Mutating a minibinder against a DUF3833 domain-containing protein

The target was a DUF3833 domain-containing protein from Alphaproteobacteria.

Target sequence: MKVERYKKNKPHLDLEKFFSGNITAWGLFEDPFGFVRKRFSCIIKGSWDKKFNTLNIKEDFIYDDGIQETRNWKLIKVSDNRYEGLTDNVIGKAIGYTSGNTFNWKYTFELSLFGRKTRVNFDDWMYLQNNEVIINKAIMRKFGIKLGTVILFYKKN

Starting minibinder sequence: SEEELEKNLEEKLEEVKKIASKLKGKAAEIAEELEEALKDPEENLIEAIIYMFFIQDVVSEEDKEDADKLAKALKELYKALKALVKYLRENQ

In silico complex, binder last:
Amino acid sequence: MKVERYKKNKPHLDLEKFFSGNITAWGLFEDPFGFVRKRFSCIIKGSWDKKFNTLNIKEDFIYDDGIQETRNWKLIKVSDNRYEGLTDNVIGKAIGYTSGNTFNWKYTFELSLFGRKTRVNFDDWMYLQNNEVIINKAIMRKFGIKLGTVILFYKKN
Amino acid sequence: SEEELEKNLEEKLEEVKKIASKLKGKAAEIAEELEEALKDPEENLIEAIIYMFFIQDVVSEEDKEDADKLAKALKELYKALKALVKYLRENQ
């Protein structure tokens, strides 16, 4: 599925416009059989550096089992509709595109599970609903097997 | 029918257990965790699949064929469980 399918959708999504400032998010992980396995909330703080076309995002997660995690993204806007992102748990770069109200990126993510590490692929979609709300759906796969889906609701403060 | 789907799930589960028991060395230790997870496949099948990925990282050349068979058997178990869960949801 290509992001260009949504090119006529409004409002237009610019990541730097949405993610600058303070955002609260709530999310869940659903396994491929439809069972919710984890729920979490996230406090997000982002800043846009126009001189270097760089969006810096700090995400502070709290999971329903009490575990906390901080993730820092650095996104470079390389053209009007293309972003490249870096964070500690992503192998290489996350490359993504906007079109209309939509952003899509794909990346390889390193999970630590059961005392071991494994790499999974995310196909991650964001849909701007209005200037204050994004709905985010990301599918996690390995070797063509769907392992689950992450769903997030973002609200600008 | 629900009975047919349950029988199919049990057959796929049995096949996974048979193959997992053949693994040796470091892979056998992980296979024990995989079999423990599969005592409740509705709860733990994704965990079992993750253990299968770990098995493939450590399996010796001698056991590679059995590790590949394990991966295939787990994919069939995954399909069987998905079919049963879909049926149960549509027939609530």

All structures and all shifts in binding described here came from computation, and none was measured.

Step 1. Leu45→Ile, in helix 3 of the binder, sharply lowered predicted affinity relative to the starting design, which remained the template. Both side chains rested against the target's Phe33, but in the mutant the binder's Ile46 lost touch with that ring and its Tyr78 left target Ile145. Isoleucine is about as large and hydrophobic as leucine but branches nearer the backbone, so shape probably mattered here.

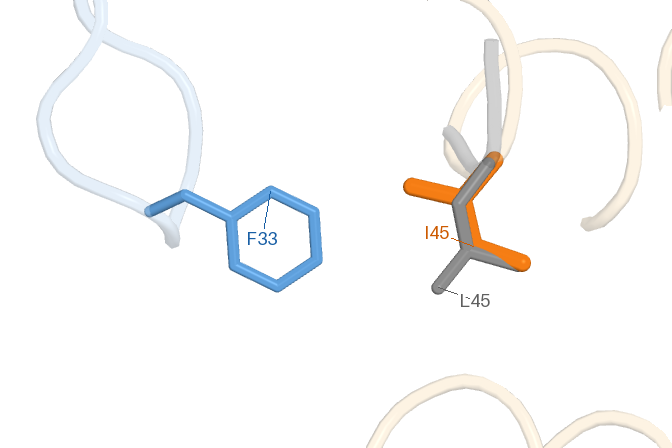
Leu45→Ile beside target Phe33, with the old side chain in gray, the new one in orange and the target in blue. Dashes in these pictures mark polar contacts in a single prediction; the discussion ignores those that don't recur across predictions.

Step 2. Phe54→Ala, further along helix 3, badly underperformed the template in silico. The phenylalanine ring had lain against Leu113, Phe114, Arg116 and Thr118 of the target, and without it the binder could not be placed reliably. A methyl group was presumably too short to reach across that patch.

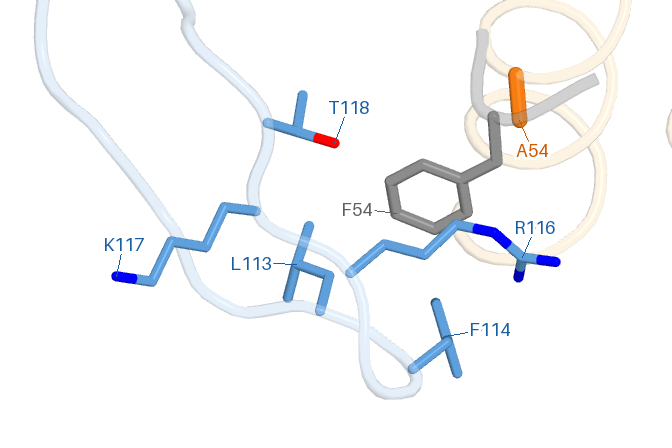
Phe54→Ala with target Leu113, Phe114, Arg116 and Thr118.

Step 3. Gln92→Arg, at the binder's C-terminus, left predicted affinity about level and was not kept. Neither residue made lasting contact with the target, so the added positive charge had no evident partner.

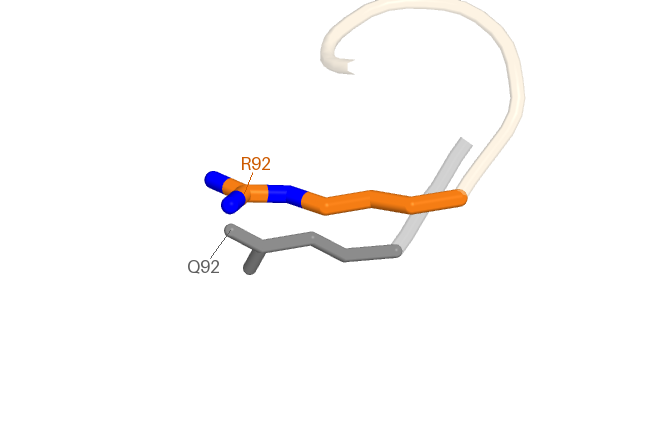
Gln92→Arg, with no target residue near enough to be drawn.

Step 4. With Leu45→Val, predicted affinity fell. Valine still touched target Phe33, but the binder lost the backbone hydrogen bond from Glu42 to target Arg37, along with the packing of Phe53 against target Leu147 and of Tyr78 against target Ile145. Valine shares isoleucine's branch next to the backbone, and the two results suggested that leucine's shape seated the surrounding interface better. Leu45 stayed.

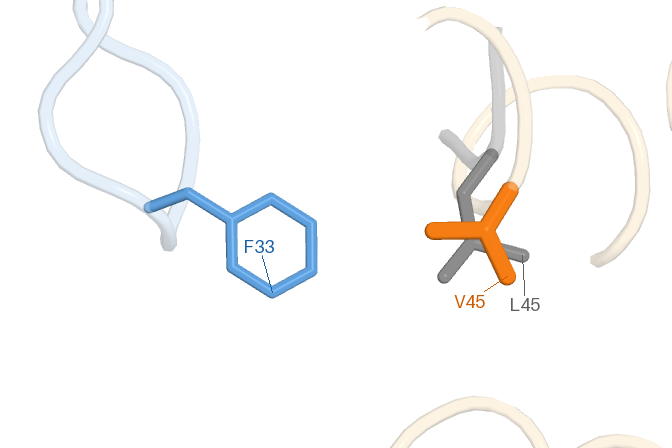
Leu45→Val beside target Phe33.

Step 5. Phe54→Gln outperformed the template in silico and was carried forward. Glutamine gave up the ring's contact with target Phe114, but it stayed against the target's Arg116 and formed hydrogen bonds to its Thr118 and to the backbone of its Leu113. Elsewhere, binder Glu33 gained a salt bridge with target Arg116. These target strands offered polar groups that a phenyl ring could only cover, and a long, neutral amide apparently suited them better, supplying reach that alanine had lacked.

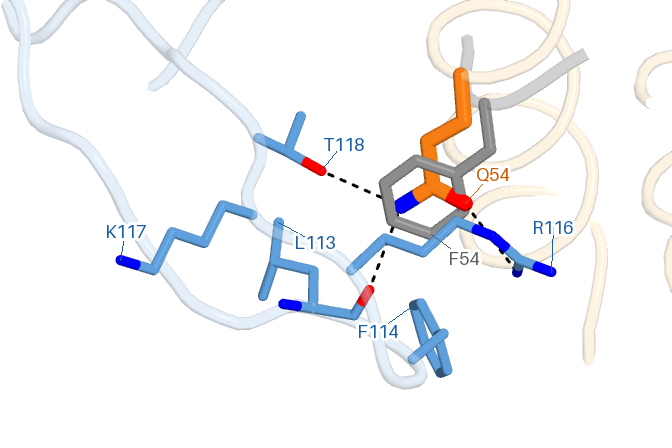
Phe54→Gln with target Leu113, Phe114, Arg116 and Thr118.

Step 6. Leu23→Glu, in a loop, and Leu74→Ser, in helix 4, together raised predicted affinity, and both entered the template. Position 23 had no persistent target contact before or after, whereas Ser74 settled against target Phe143, which the leucine had not engaged. Contacts along helix 3 also changed. Binder Leu45 picked up target Asp31, binder Ile46 traded target Pro32 and Phe33 for Phe29 and Asp31, and binder Glu43 lost its salt bridge to target Arg37. A smaller residue at 74 may have let the binder sit differently, but neither mutation was tried alone, so the gain belonged to the pair.

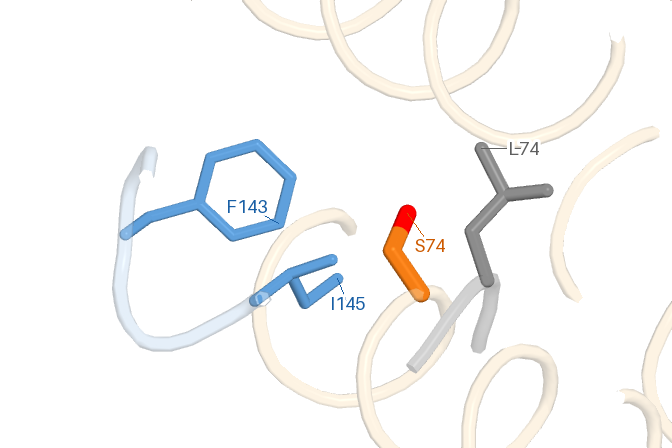
Leu74→Ser near target Phe143 and Ile145, with the old binder laid onto the new pose.

Step 7. Leu13→Tyr, in helix 1, underperformed the new template in silico and was dropped. Neither residue engaged the target, yet the interface changed. Binder Phe53 left target Val120, binder Ser74 left target Phe143, and the hydrogen bond to target Thr118 passed from the binder's Asp57 to its Gln54. Binder Lys26 also came close to the like-charged target Arg116. The larger ring may have disturbed the packing among the binder's helices, though no direct contact explained the result.

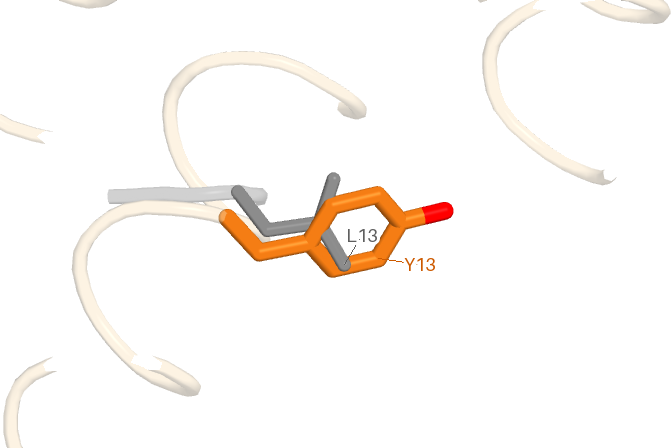
Leu13→Tyr, with no target residue close enough to appear.

Step 8. Predicted affinity fell with Ile46→Ala, in helix 3, and the template was unchanged. Isoleucine had fitted against the target's Phe29, Asp31 and Leu147, while alanine only grazed Leu147. Binder Glu43 gained a salt bridge and a backbone hydrogen bond to target Arg37, but binder Asp57 lost its hydrogen bond to target Thr118. The new contacts seemingly did not make up for that bond and the missing hydrophobic bulk.

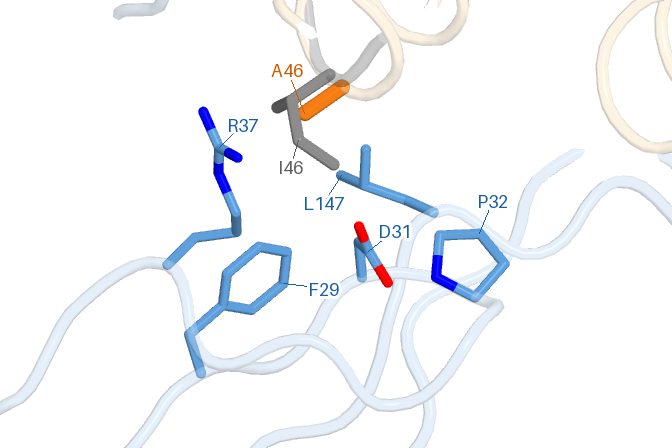
Ile46→Ala among target Phe29, Asp31, Pro32, Arg37 and Leu147.

Step 9. Phe53→Ala, also in helix 3, caused a steep fall in predicted affinity. The ring had nestled among Val120, Lys142, Phe143, Ile145 and Leu147 of the target, and alanine retained only Lys142. The binder's Ile46 and Ile50 both came away from target Leu147 as well. Phe53 stayed in the template, where it appeared to anchor the helix in a largely hydrophobic patch and to support its neighbours' packing.

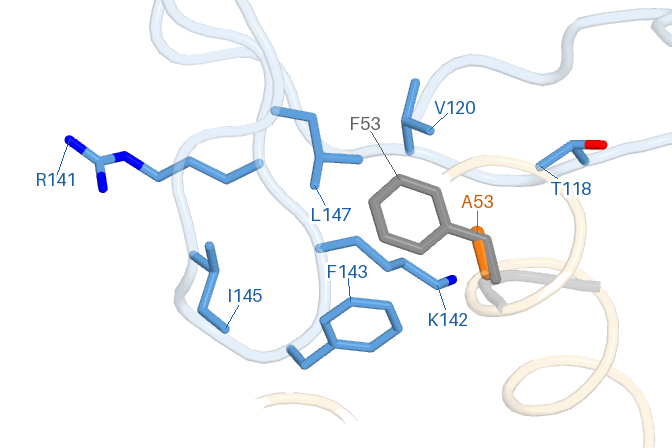
Phe53→Ala with target Val120, Lys142, Phe143, Ile145 and Leu147.

Step 10. Ser74→Arg underperformed by a wide margin in silico and was discarded. Serine had sat against target Phe143, while the arginine variant had no well-defined bound position. A long, charged side chain was probably hard to accommodate beside the target's hydrophobic Phe143 and Ile145, where the uncharged leucine and serine had both allowed a complex to be modelled.

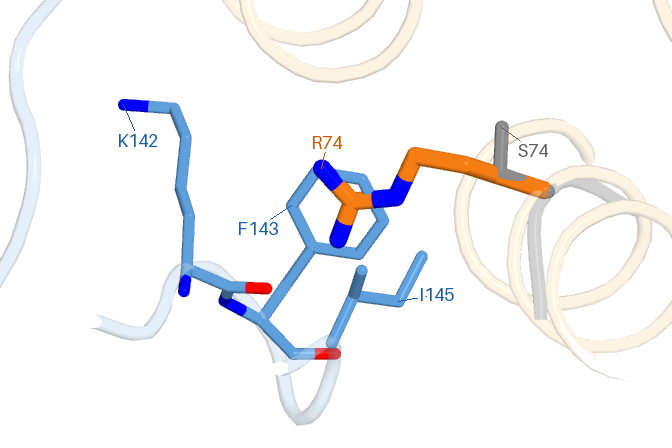
Ser74→Arg near target Lys142, Phe143 and Ile145, with the variant laid onto the earlier design's pose.

Step 11. Ile46→Arg roughly matched the template in silico and was not adopted. In place of isoleucine's packing against target Phe29, Asp31 and Leu147, arginine merely brushed target Leu111 and Leu147. The binder's Glu47 and Ile50 left target Phe114, and its Gln54 lost the hydrogen bond to target Leu113. In exchange, binder Glu42 formed a salt bridge with target Arg37, and binder Leu45 and Glu47 reached target Pro32 and Leu113, respectively. These changes may have balanced out, although the contacts did not clearly show why arginine fared better than alanine.

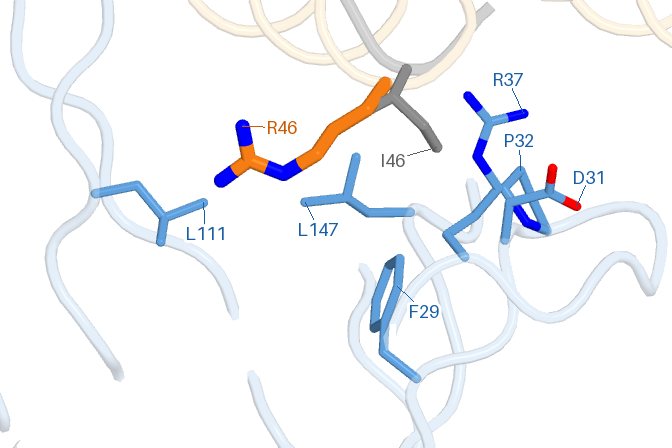
Ile46→Arg among target Phe29, Asp31, Arg37, Leu111 and Leu147.

Step 12. Gln54→Ile, combined with Lys75→Leu in helix 4, sent predicted affinity far below that of the template. Ile54 still touched target Arg116 but lost the contact with target Thr118 and the hydrogen bond to the backbone of target Leu113, which a hydrocarbon side chain cannot make. Leu75 did not maintain lysine's packing against target Ile145, perhaps because it is shorter. Both positions lost contacts, so the fall could not be assigned to either, and neither mutation was kept.

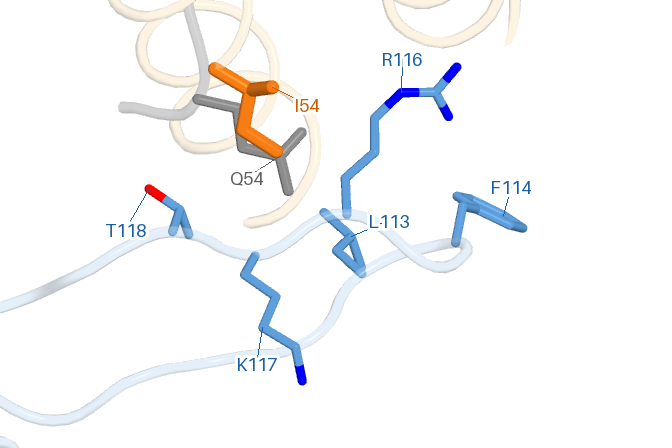
Gln54→Ile with target Leu113, Phe114, Arg116 and Thr118.

Step 13. The pair Gln54→Asp and Val85→Glu greatly underperformed in silico and was set aside. In the template, Gln54 had engaged target Leu113, Arg116 and Thr118, and Val85, in helix 4, had leaned on target Phe33. No dependable complex emerged for the mutant. Aspartate is shorter than glutamine and lacks its hydrogen-bond donor, while glutamate would put a charge against an aromatic ring. Either change, or both, could have been responsible.

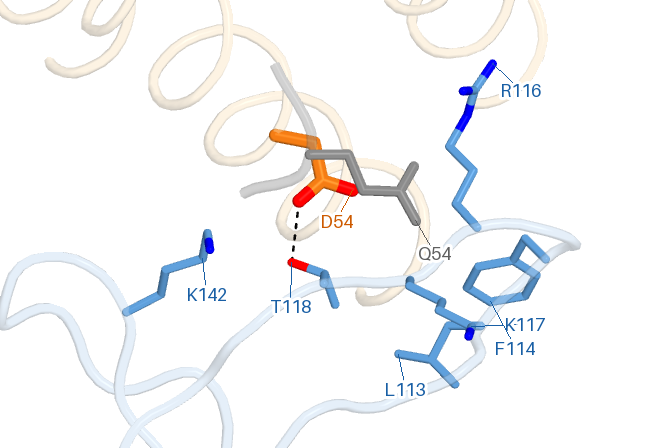
Gln54→Asp with target Leu113, Arg116, Thr118 and Lys142.

Step 14. Glu33→Gln, in helix 2, lowered predicted affinity, so glutamate stayed. Its salt bridge with target Arg116 became a hydrogen bond, and the binder's Phe53, Asp57 and Ser74 lost their respective interactions with target Val120, Thr118 and Phe143. Because glutamine is nearly the same size as glutamate, the result pointed to the value of a negative charge opposite the arginine.

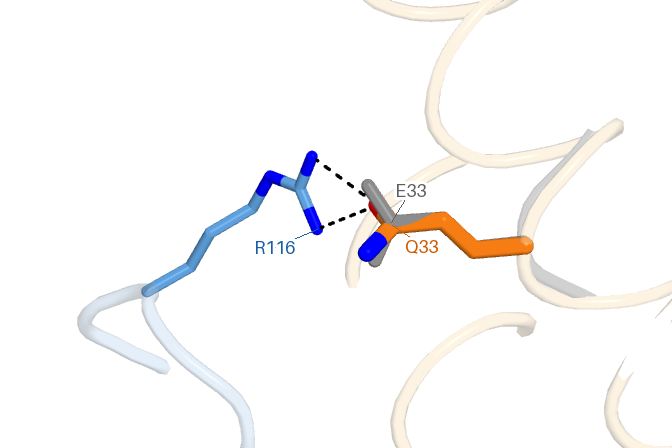
Glu33→Gln beside target Arg116.

Step 15. Predicted affinity dropped heavily with Glu42→Leu, in the loop before helix 3, and the mutation was not retained. The backbone hydrogen bond to target Arg37 survived, and the losses lay further away: binder Ser74 and Lys75 left target Phe143 and Ile145, and binder Gln54 replaced Asp57 in hydrogen bonding to target Thr118. An acidic loop may have suited the nearby arginine, but the contact at position 42 did not itself explain so large an effect.

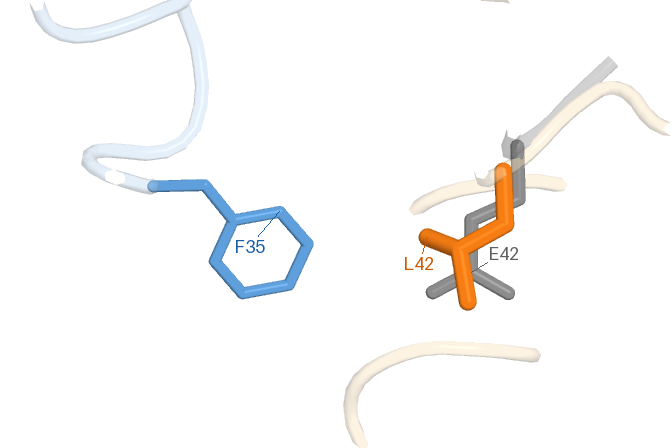
Glu42→Leu near target Phe35.

Step 16. Predicted affinity rose with Lys82→Met, in helix 4, and this variant became the template. Lysine had lain against target Phe33, and methionine kept that contact while extending to target Pro32. Binder Arg89 also came to rest on target Phe33. Methionine is long and flexible like lysine but uncharged, which plausibly made it a better match for the nonpolar rings of this target loop.

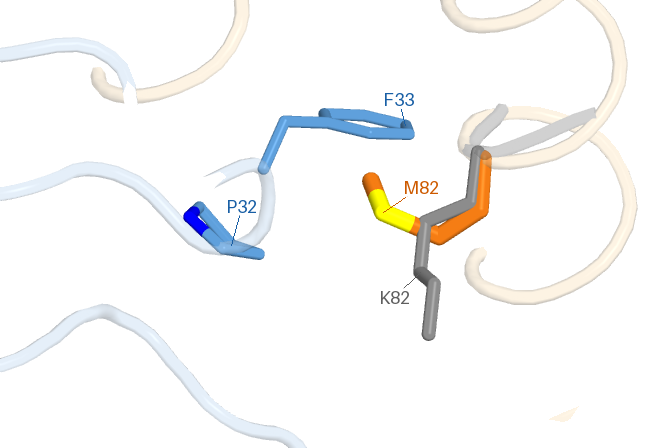
Lys82→Met beside target Pro32 and Phe33.

Step 17. Glu33→Gln together with Ile49→Arg, in helix 3, severely underperformed the new template in silico, and both were dropped. Glu33 had paired with target Arg116 and Ile49 had fitted against target Pro32 and Leu147, but the mutant's placement on the target was uncertain. Glu33→Gln alone had cost less in step 14, which suggested that arginine at a nonpolar contact added to the damage. That test had used an earlier template, however, and Ile49→Arg was not tried separately.

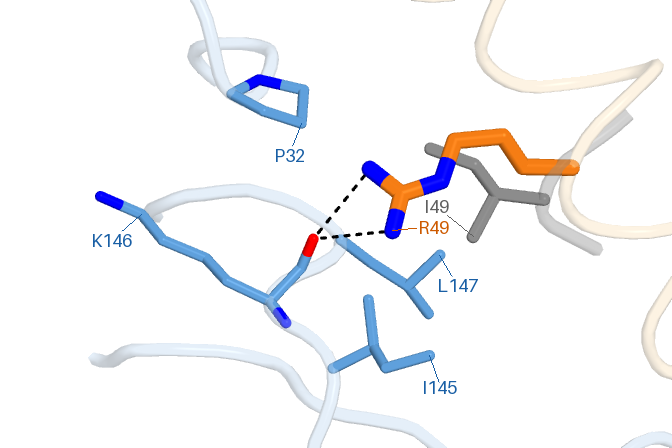
Ile49→Arg with target Pro32, Ile145, Lys146 and Leu147.

Step 18. With Glu42→Tyr and Phe53→Met, predicted affinity fell sharply, and the template stood. Tyr42 preserved the backbone hydrogen bond to target Arg37. Met53 still reached target Lys142, Phe143, Ile145 and Leu147 but no longer met Thr118 or Val120. The binder's Ile46, Ile49 and Asp57 also lost their respective interactions with target Leu147, Pro32 and Thr118. Methionine may have filled the patch less fully than a broad ring, but replacing Glu42 had already been very costly alone, so neither mutation could be singled out.

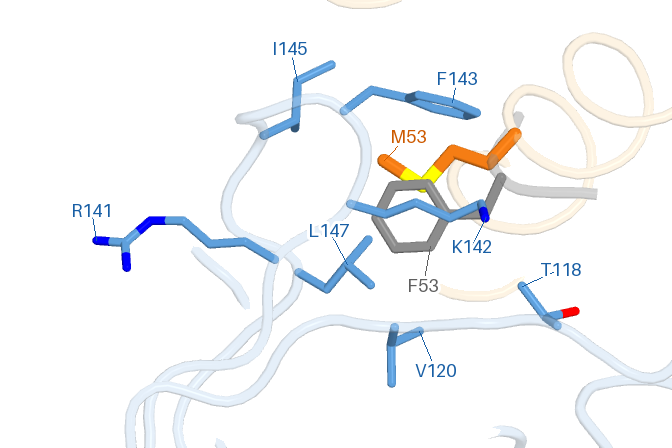
Phe53→Met with target Thr118, Val120, Lys142, Phe143, Ile145 and Leu147.

The best design overall was the template from step 16, carrying Leu23→Glu, Phe54→Gln, Leu74→Ser and Lys82→Met. It far outperformed the starting design in silico, and its interface was predicted with confidence.

Final sequence: SEEELEKNLEEKLEEVKKIASKEKGKAAEIAEELEEALKDPEENLIEAIIYMFQIQDVVSEEDKEDADKLAKASKELYKALMALVKYLRENQ

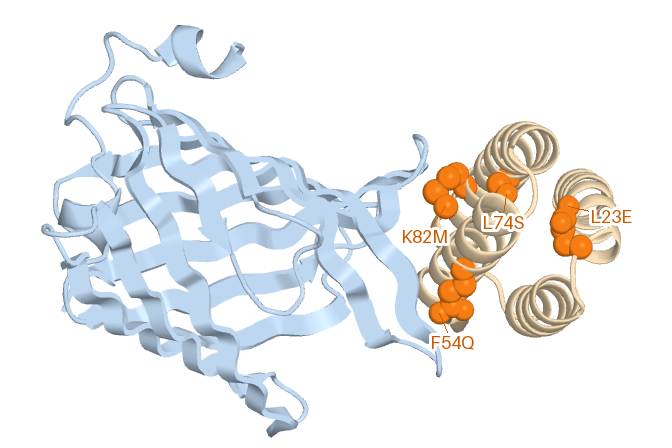
The whole final complex, with the target in pale blue, the binder in pale orange and the side chains that differ from the start as orange spheres.

The predictions favored a binder that presented a mostly hydrophobic face along helices 3 and 4. At its centre was an aromatic residue at 53, set against target Val120, Phe143, Ile145 and Leu147. The binder's Ile46, Ile49 and Ile50 gathered around target Leu147, and its Ile50 and Tyr51 covered target Phe114. For the target loop bearing Pro32 and Phe33, the predictions preferred leucine at binder position 45 and methionine at 82, with Val85 alongside. Helix 4 met target Phe143 and Ile145 through Ser74, Lys75 and Tyr78, though the benefit of a small residue at 74 was seen only together with Glu23.

Around that face, the predictions favored matched polar groups on the binder: a glutamine at 54 to hydrogen bond with the backbone of target Leu113, a negative charge at 33 opposite target Arg116, and glutamate at 42 near target Arg37. Binder Asp57 added a hydrogen bond to target Thr118 and a salt bridge to target Lys142. The predictions disfavored alanine at binder positions 46, 53 and 54, branching next to the backbone at 45, leucine at 42, arginine at 74 and tyrosine at 13. Arg49, Tyr42, Met53, Ile54, Asp54, Leu75 and Glu85 also looked best avoided in the binder, although the evidence against them came only from paired mutations.